An arginine on a helix of the target, UDP-glucose 4-epimerase, is the most distinctive residue of this site. Its long side chain offers both a hydrocarbon stem to lean on and a positive tip to pair with, and the starting design, a 70-residue minibinder, reaches it from its first and third helices.

Target sequence: MNILVTGGAGFIGSQVADRYIAESHNVVIVDDLSTGFEKNIHPKATFHKFDIRSKEAAKLVENIKPDIINHHAAQIDVRRSVADPLHDAQINILGLLNIMEAAVRTKSVKKVIFSSTGGAIYGDAAVIPTPEEFPAQPVSPYGVAKLTSEHYLYYYSTIHGIPSICLRYANVYGPRQNPEGEAGVVAIFAKKMIRGEQVIINGDGKQTRDYVFVGDVVEANALALEKDISGIFNIGTGKETDVNGIYSILAQRLKIPAKEKHGPQRKGEQLRSALNTQKAKEELGWQSKIQLEAGIGKTVAFFQDQ

Starting binder: DEDYERELADRQLRVFLRHVYADEDDPDASLEELMKQYSFDAKGRLVDADGNLVQDSDDVDAFFSLKFNV

Backbone model:
Amino acid sequence: MNILVTGGAGFIGSQVADRYIAESHNVVIVDDLSTGFEKNIHPKATFHKFDIRSKEAAKLVENIKPDIINHHAAQIDVRRSVADPLHDAQINILGLLNIMEAAVRTKSVKKVIFSSTGGAIYGDAAVIPTPEEFPAQPVSPYGVAKLTSEHYLYYYSTIHGIPSICLRYANVYGPRQNPEGEAGVVAIFAKKMIRGEQVIINGDGKQTRDYVFVGDVVEANALALEKDISGIFNIGTGKETDVNGIYSILAQRLKIPAKEKHGPQRKGEQLRSALNTQKAKEELGWQSKIQLEAGIGKTVAFFQDQ
Amino acid sequence: DEDYERELADRQLRVFLRHVYADEDDPDASLEELMKQYSFDAKGRLVDADGNLVQDSDDVDAFFSLKFNV
């Protein structure tokens, strides 16, 4: 198939593109290289350096007439998002709309595969592990933009007959994660600990997340391409891991003593997060397979080879 | 634009100080005083009023990622 991967020079998008090429698809990548790297781009991919908001990106969709759009391009810096919701909305909402309006004009697109969020979209969910039916109450512009994009994709499905599958990712980690752009805890801690730098955990480190390995996320994107299915799916492990646990696994893997420091102690509300992935198991045939220790081992090996 | 980047840094600082250093029972009461004691430098690092490093940008970034579950 002819597949457009936006954000295809980034952490997740580049590995999805690699998988689609390995499955003998024709892959075109659009990325503005704001957080992605040219070195991540597969030699067999056709690459265009465009902003997804641009006329050039829309024209590219019209010219290549893709069968599939895999949309991973996003403004992913949550520190920037919280400070600048207008910029966040420009990229994460209007960028998607620019691509989708071109898809409507082009009439070639059979499905959109969308990188949504299972971390930011639910807010402080009372049900853990959180199912897709739990009401979305996002508290960041990033989470609001992802939810908005899911609603627009439903509009395009209903009114223009372009079906979509939205993959709500847990906290994704693994090779190619950019510790400076994405601010992923595993990547940041791995980088600092390999360099012998002091880690400060703000708070008691008991907050939990669902950490899913990027290889398992790539598999979900492969199944989303292969299967004739649409809708909203949580993509995670269903397991809670606290920040202290992430640090401990890294310290053990690197064979160094635990020497983390904590910022000011706060006994505020613990933020817990884990995704119920039963829908993905039953309907997509997907489940996470890489255990956290093994996934962290692969991630450390990647950063050590840098 | 320098004014734009200063405004972004100021908004980021307010979120960080509110949730990390401010009084848990009344975070707004201490926030304006904390804003006088801390800043983000050009590298995004938390510095005190004398310019001494308090937390590097990586630790601040990890806080935002965890706080907003991204």
């Amino acid at each position: 198939m002819n597949i457009l991967v936006t954000g295809g020079a980034g952490f997740i998008g580049s590995q999805v593109a690699d998988r689609y090429i390995a499955e003998s698809h024709n892959v075109v990548i659009v990325d503005d290289l704001s957080t992605g790297f040219e070195k991540n781009i597969h030699p067999k991919a056709t690459f265009h350096k465009f902003d997804i908001r641009s006329k050039e990106a829309a024209k590219l969709v019209e010219n290549i007439k893709p069968d599939i759009i895999n949309h991973h391009a996003a403004q992913i810096d949550v520190r920037r998002s919280v400070a600048d919701p207008l910029h966040d909305a420009q990229i994460n909402i209007l960028g998607l709309l620019n691509i989708m309006e071109a898809a409507v004009r082009t009439k070639s697109v059979k499905k959109v595969i969308f990188s949504s969020t299972g971390g930011a979209i639910y807010g402080d969910a009372a049900v853990i592990p959180t199912p897709e039916e739990f009401p979305a109450q996002p508290v960041s512009p990033y989470g609001v933009a992802k939810l908005t994009s899911e609603h627009y994709l439903y509009y395009y499905s209903t009114i223009h007959g372009i079906p979509s599958i939205c993959l709500r990712y847990a906290n994704v980690y693994g090779p190619r994660q950019n510790p400076e752009g994405e601010a992923g805890v595993v990547a940041i801690f791995a980088k600092k600990m390999i360099r012998g730098e002091q880690v400060i955990i703000n708070g008691d480190g008991k907050q939990t997340r669902d950490y899913v390995f990027v290889g398992d996320v790539v598999e979900a994107n492969a199944l989303a391409l292969e299967k004739d299915i649409s809708g909203i799916f949580n993509i995670g492990t269903g397991k809670e891991t606290d920040v202290n646990g992430i640090y401990s696994i890294l310290a053990q893997r690197l064979k160094i003593p635990a020497k983390e420091k904590h910022g000011p102690q706060r006994k505020g509300e613990q933020l817990r997060s884990a995704l119920n992935t039963q829908k993905a198991k039953e309907e997509l045939g997907w489940q996470s397979k890489i255990q956290l220790e093994a996934g962290i081992g692969k991630t450390v090996a990647f950063f050590q080879d840098q | 634009d320098e004014d734009y980047e200063r405004e972004l840094a100021d908004r980021q600082l307010r979120v960080f100080l509110r949730h990390v250093y401010a009084d848990e029972d009344d975070p707004d009461a201490s926030l304006e005083e904390l804003m006088k004691q801390y800043s983000f430098d050009a590298k995004g690092r938390l510095v005190d009023a004398d310019g001494n490093l308090v937390q590097d940008s990586d630790d601040v970034d990890a806080f935002f990622s965890l706080k907003f579950n991204v």

That arginine is R79. Every residue named here with a number above 70 is the target's, and the rest are the binder's. All structures and outcomes are computed, so a prediction, not an assay, decides each verdict.

## Design 1: R18Q, V20I, D59N

The starting binder is the first running best. In its first helix, R18 grazes target R266, while V20 rests on N202 and hydrogen-bonds to R266 through its own backbone. In the third helix, D59 forms a salt bridge with K192 and contacts I200.

The variant, modelled in complex with the target, is seemingly a much weaker binder. N59 keeps I200 but loses the salt bridge, I20 shifts to P264 and R266, and Q18 makes no lasting contact. Backbone hydrogen bonds to R266 also disappear. Losing these or the charge pair could explain the drop, but no swap is isolated.

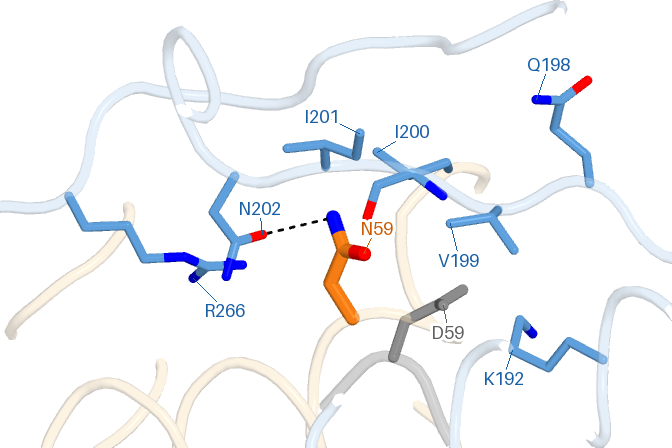
D59N, with the old side chain gray, the new one orange, and target residues including K192, I200 and N202 blue. The close-ups each come from a single predicted structure, whose polar contacts are dashed; the discussion ignores those that don't recur across predictions.

## Design 2: L8E

Binder L8, in the first helix, lies against target A83 and D84. Per the model, binding after L8E moves downward relative to the running best. Glutamate reaches the same residues but puts a negative charge beside D84, so repulsion is the likely cost.

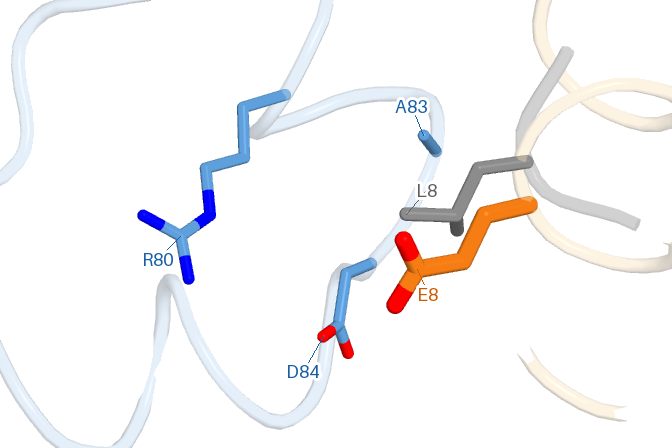
L8E beside target R80, A83 and D84.

## Design 3: L8W, R11V, V60D

Along with L8, this design changes R11, which touches target A83 and hydrogen-bonds to its backbone, and third-helix V60, which leans on R79. The variant's predicted affinity is far lower than that of the running best. It cannot be placed reliably on the target, so its contacts are unknown. Added bulk, a lost hydrogen bond and lost nonpolar packing are all possible causes.

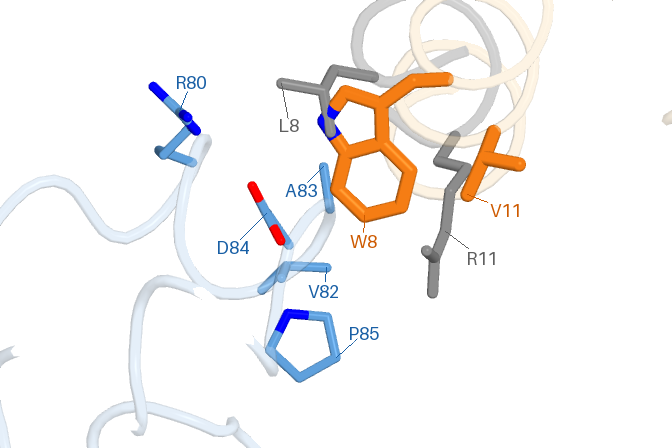
L8W and R11V laid onto the earlier design's pose, near target V82, A83 and D84.

## Design 4: L8I, F40I, N69G

L8 again starts against target A83 and D84, while F40, on the binder's first strand, only brushes R79. N69, in the tail, hydrogen-bonds with G119, A120, R209 and S273.

As a result of these swaps, predicted affinity increases, and all three carry forward in the new running best. I8 extends its packing to R80, and binder E5 gains a salt bridge to that arginine. I40 stays marginal, and G69 gives up the asparagine's hydrogen bonds. A better seat for the first helix may outweigh that loss, though no single swap can take the credit.

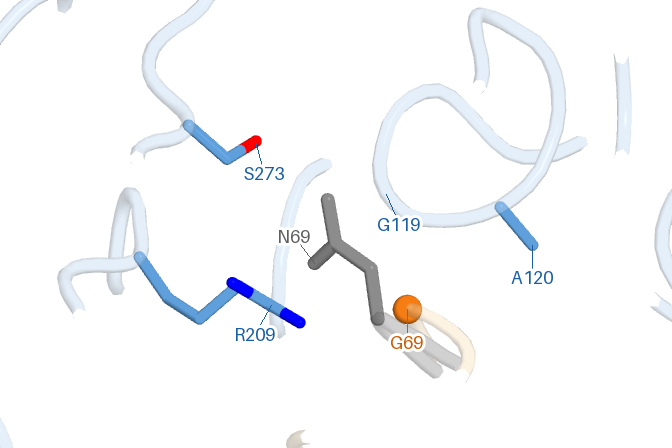
N69G with target G119, A120, R209 and S273.

## Design 5: D58V, A62I, F64Q

These swaps all fall in the third helix. D58 pairs with target K191 but sits near the acidic E180 and E197, A62 skims V185 and I188, and F64 presses on R79 and V82.

Computed binding after the swaps is far worse than that of the running best, and no dependable arrangement emerges. Any relief of repulsion at position 58 seems outweighed, perhaps by the lost salt bridge, crowding at 62 or the missing ring at 64.

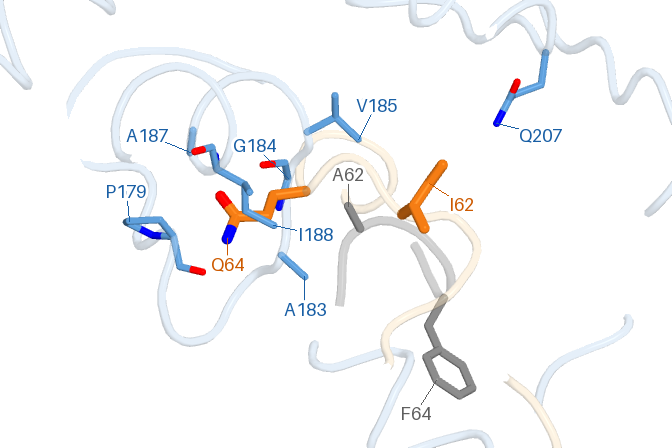
F64Q and A62I laid onto the earlier design's pose, near target A183, V185 and I188.

## Design 6: D59E, F64M, F68S

In the same helix, D59 holds target K192 and I200, F64 covers R79 and V82, and F68 also touches V82. What these swaps do to predicted binding is weaken it greatly, leaving the binder's position uncertain. Removing both rings plausibly uncovers V82, although the longer acid at 59 may also fit poorly.

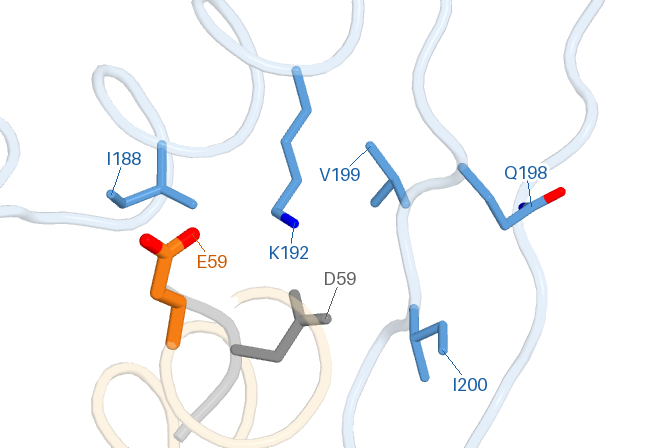
D59E with target I188, K192 and I200.

## Design 7: Q12E

First-helix Q12 hydrogen-bonds to target R79 and lies against both it and A83. The Q12E variant, modelled with the target, appears to be a weaker binder. E12 forms a salt bridge with R79 but no longer touches A83. Pulling a charged group out of water is costly, and the new pair may not repay that cost and the lost packing.

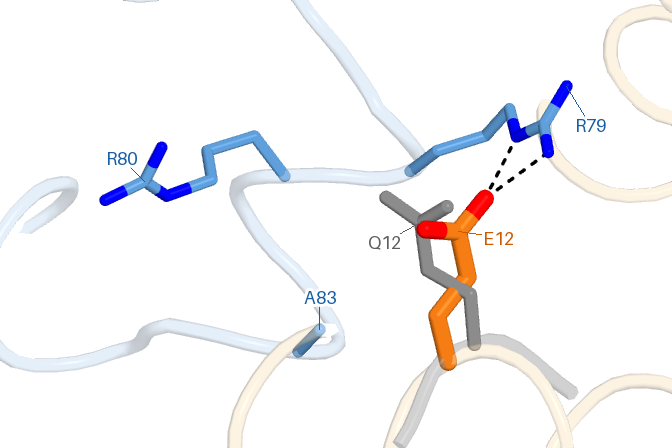
Q12E beside target R79, R80 and A83.

## Design 8: D61S

Binder D61 forms a salt bridge with target R79 from the third helix. Per the model, binding after D61S moves sharply downward. Serine still hydrogen-bonds to R79, but a neutral hydroxyl is apparently a poor substitute for the charge. Farther off, binder R18 and H19 lose their backbone bonds to R266, which suggests a wider shift.

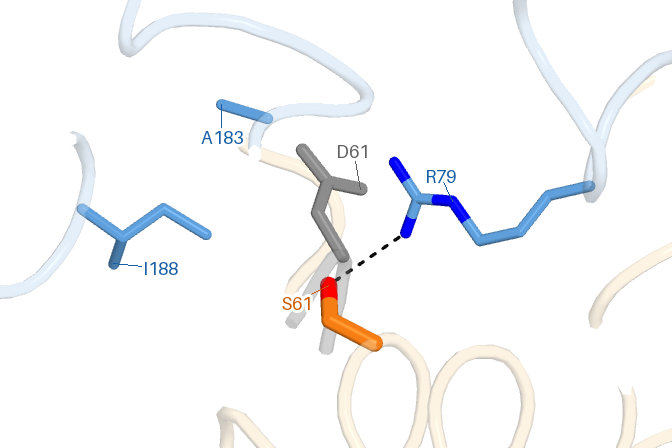
D61S with target R79, A183 and I188.

## Design 9: R11Y

R11, in the first helix, rests on target A83 and hydrogen-bonds to its backbone. The R11Y variant's expected affinity, compared with that of the running best, is much lower. Tyrosine settles against V82 and A83 without making that bond, and binder I8 loses R80. The added nonpolar contact probably cannot replace a well-aimed polar one.

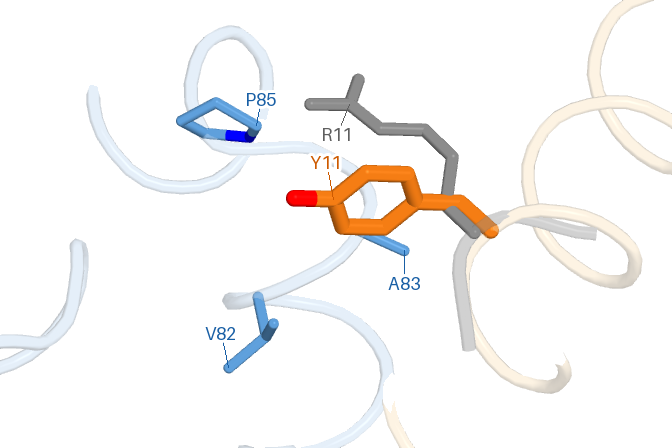
R11Y beside target V82, A83 and P85.

## Design 10: V60A

Third-helix V60, which sits against target R79, now changes alone. As a result of V60A, computed affinity decreases steeply, and the complex has no trustworthy geometry. Alanine is only two carbons smaller, but it may be too short to support the arginine's stem.

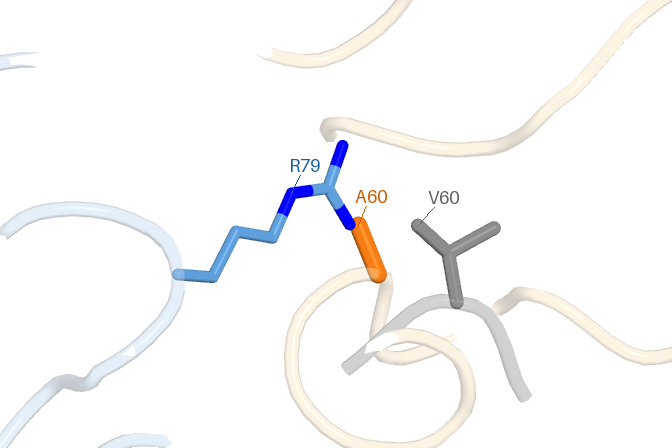
V60A laid onto the earlier design's pose, with target R79.

## Design 11: V60M

The same valine beside target R79 becomes a longer, more flexible methionine. Predicted binding after V60M is on par with that of the running best, which keeps its valine. M60 still lies against R79. Read together with alanine, this suggests that the position needs enough nonpolar bulk but accepts more than one shape.

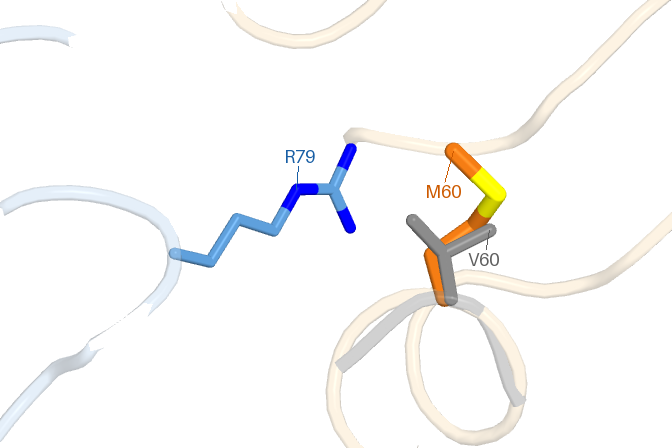
V60M beside target R79.

## Design 12: F64E

Binder F64, whose ring spans target R79 and V82, becomes an acid. What F64E does to modelled binding is weaken it severely, with no clear placement for the binder. Glutamate could in principle pair with R79, but it offers little to V82, so the lost nonpolar surface is the likely problem.

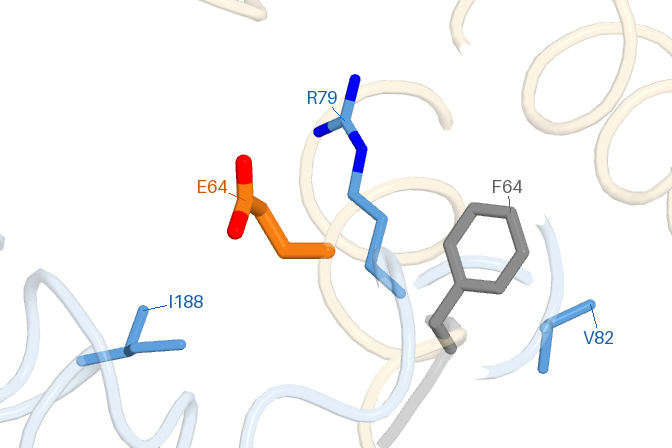
F64E laid onto the earlier design's pose, with target R79, V82 and I188.

## Design 13: Y4H, Q55R, F64A

First-helix Y4 touches and hydrogen-bonds to target D84. Q55, in a loop, lies on I200 and hydrogen-bonds to N202, while F64 meets R79 and V82.

Modelled in complex, this variant is seemingly a far weaker binder, and its contacts cannot be read with confidence. Losing the ring at 64 would fit the F64E result, but the other swaps may contribute.

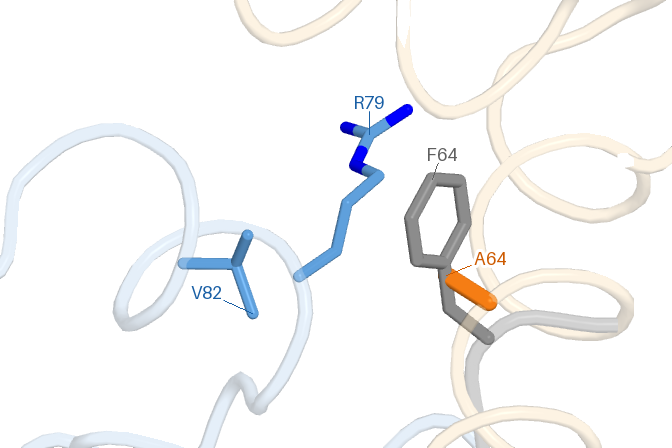
F64A with target R79 and V82.

## Design 14: L66I

Late in the third helix, L66 nestles against target V185 and V243, and its backbone hydrogen-bonds to R209. Per the model, binding after L66I moves upward, and the swap joins the running best.

I66 keeps those contacts and adds Q207. Nearby, binder K67 gains a backbone bond to R209 and F68 reaches V78 and V139, although F63 leaves N202. Isoleucine branches closer to the backbone than leucine, which may seat this end of the helix more snugly.

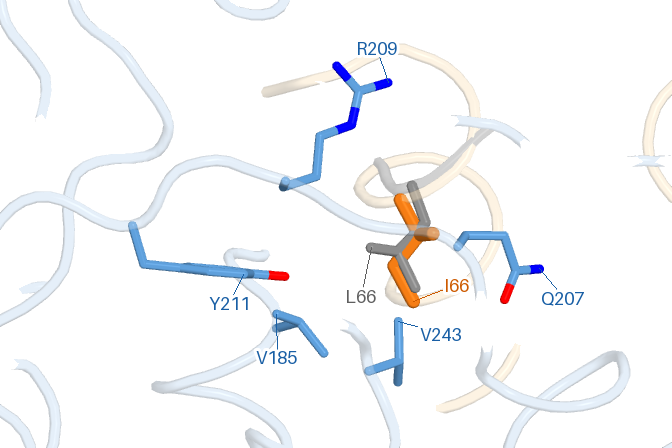
L66I among target V185, Q207, R209 and V243.

## Design 15: F64W

This swap puts a larger aromatic side chain where binder F64 meets target R79 and V82. The variant's predicted affinity is far lower than that of the running best, and no convincing bound structure is found. Since a polar replacement and a bigger ring both fare badly, the site probably selects for size as well as nonpolar character.

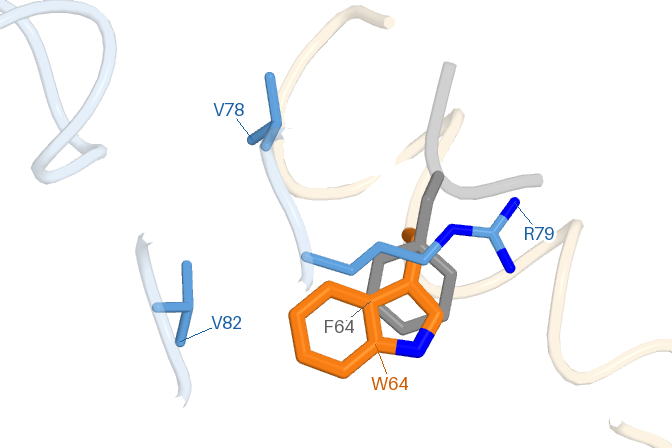
F64W with target V78, R79 and V82.

## What this target wants

The overall best is design 14, which carries L8I, F40I, L66I and N69G. Its interface is modelled with confidence, and it is predicted to bind better than the starting binder.

Final binder: DEDYEREIADRQLRVFLRHVYADEDDPDASLEELMKQYSIDAKGRLVDADGNLVQDSDDVDAFFSIKFGV

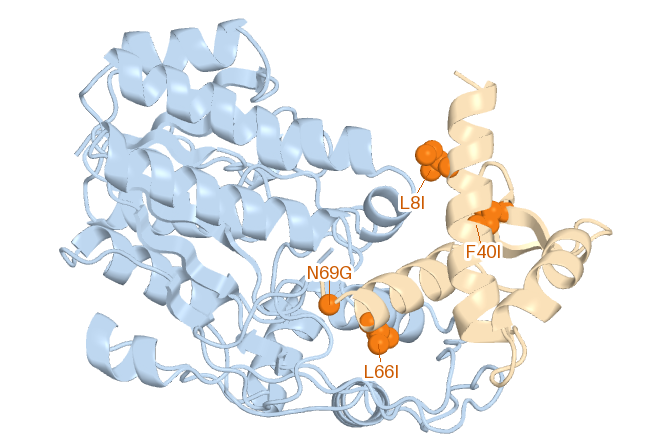
The whole final complex, with the target pale blue, the binder pale orange, and side chains that differ from the start as orange spheres.

The predictions favor a binder that meets both sides of target R79's chemistry: valine or methionine at 60 and phenylalanine at 64 for packing, aspartate at 61 for charge, and neutral glutamine at 12 for hydrogen bonding. They also favor arginine at 11, bonded to the backbone of A83, and isoleucine at 66, against V185, Q207 and V243.

With less certainty, because the swaps come in groups, they favor isoleucine at 8, aspartate at 59 facing K192, and phenylalanine at 68 near V82. The hydrogen bonds of N69 appear dispensable, at least alongside L8I and F40I.

The predictions disfavor an acid at 8 beside target D84, tyrosine at 11, shrinking 60 to alanine, removing the charge at 61, and making 64 polar or larger. Nor do they reward new acids at 12 or 64, even with R79 close by.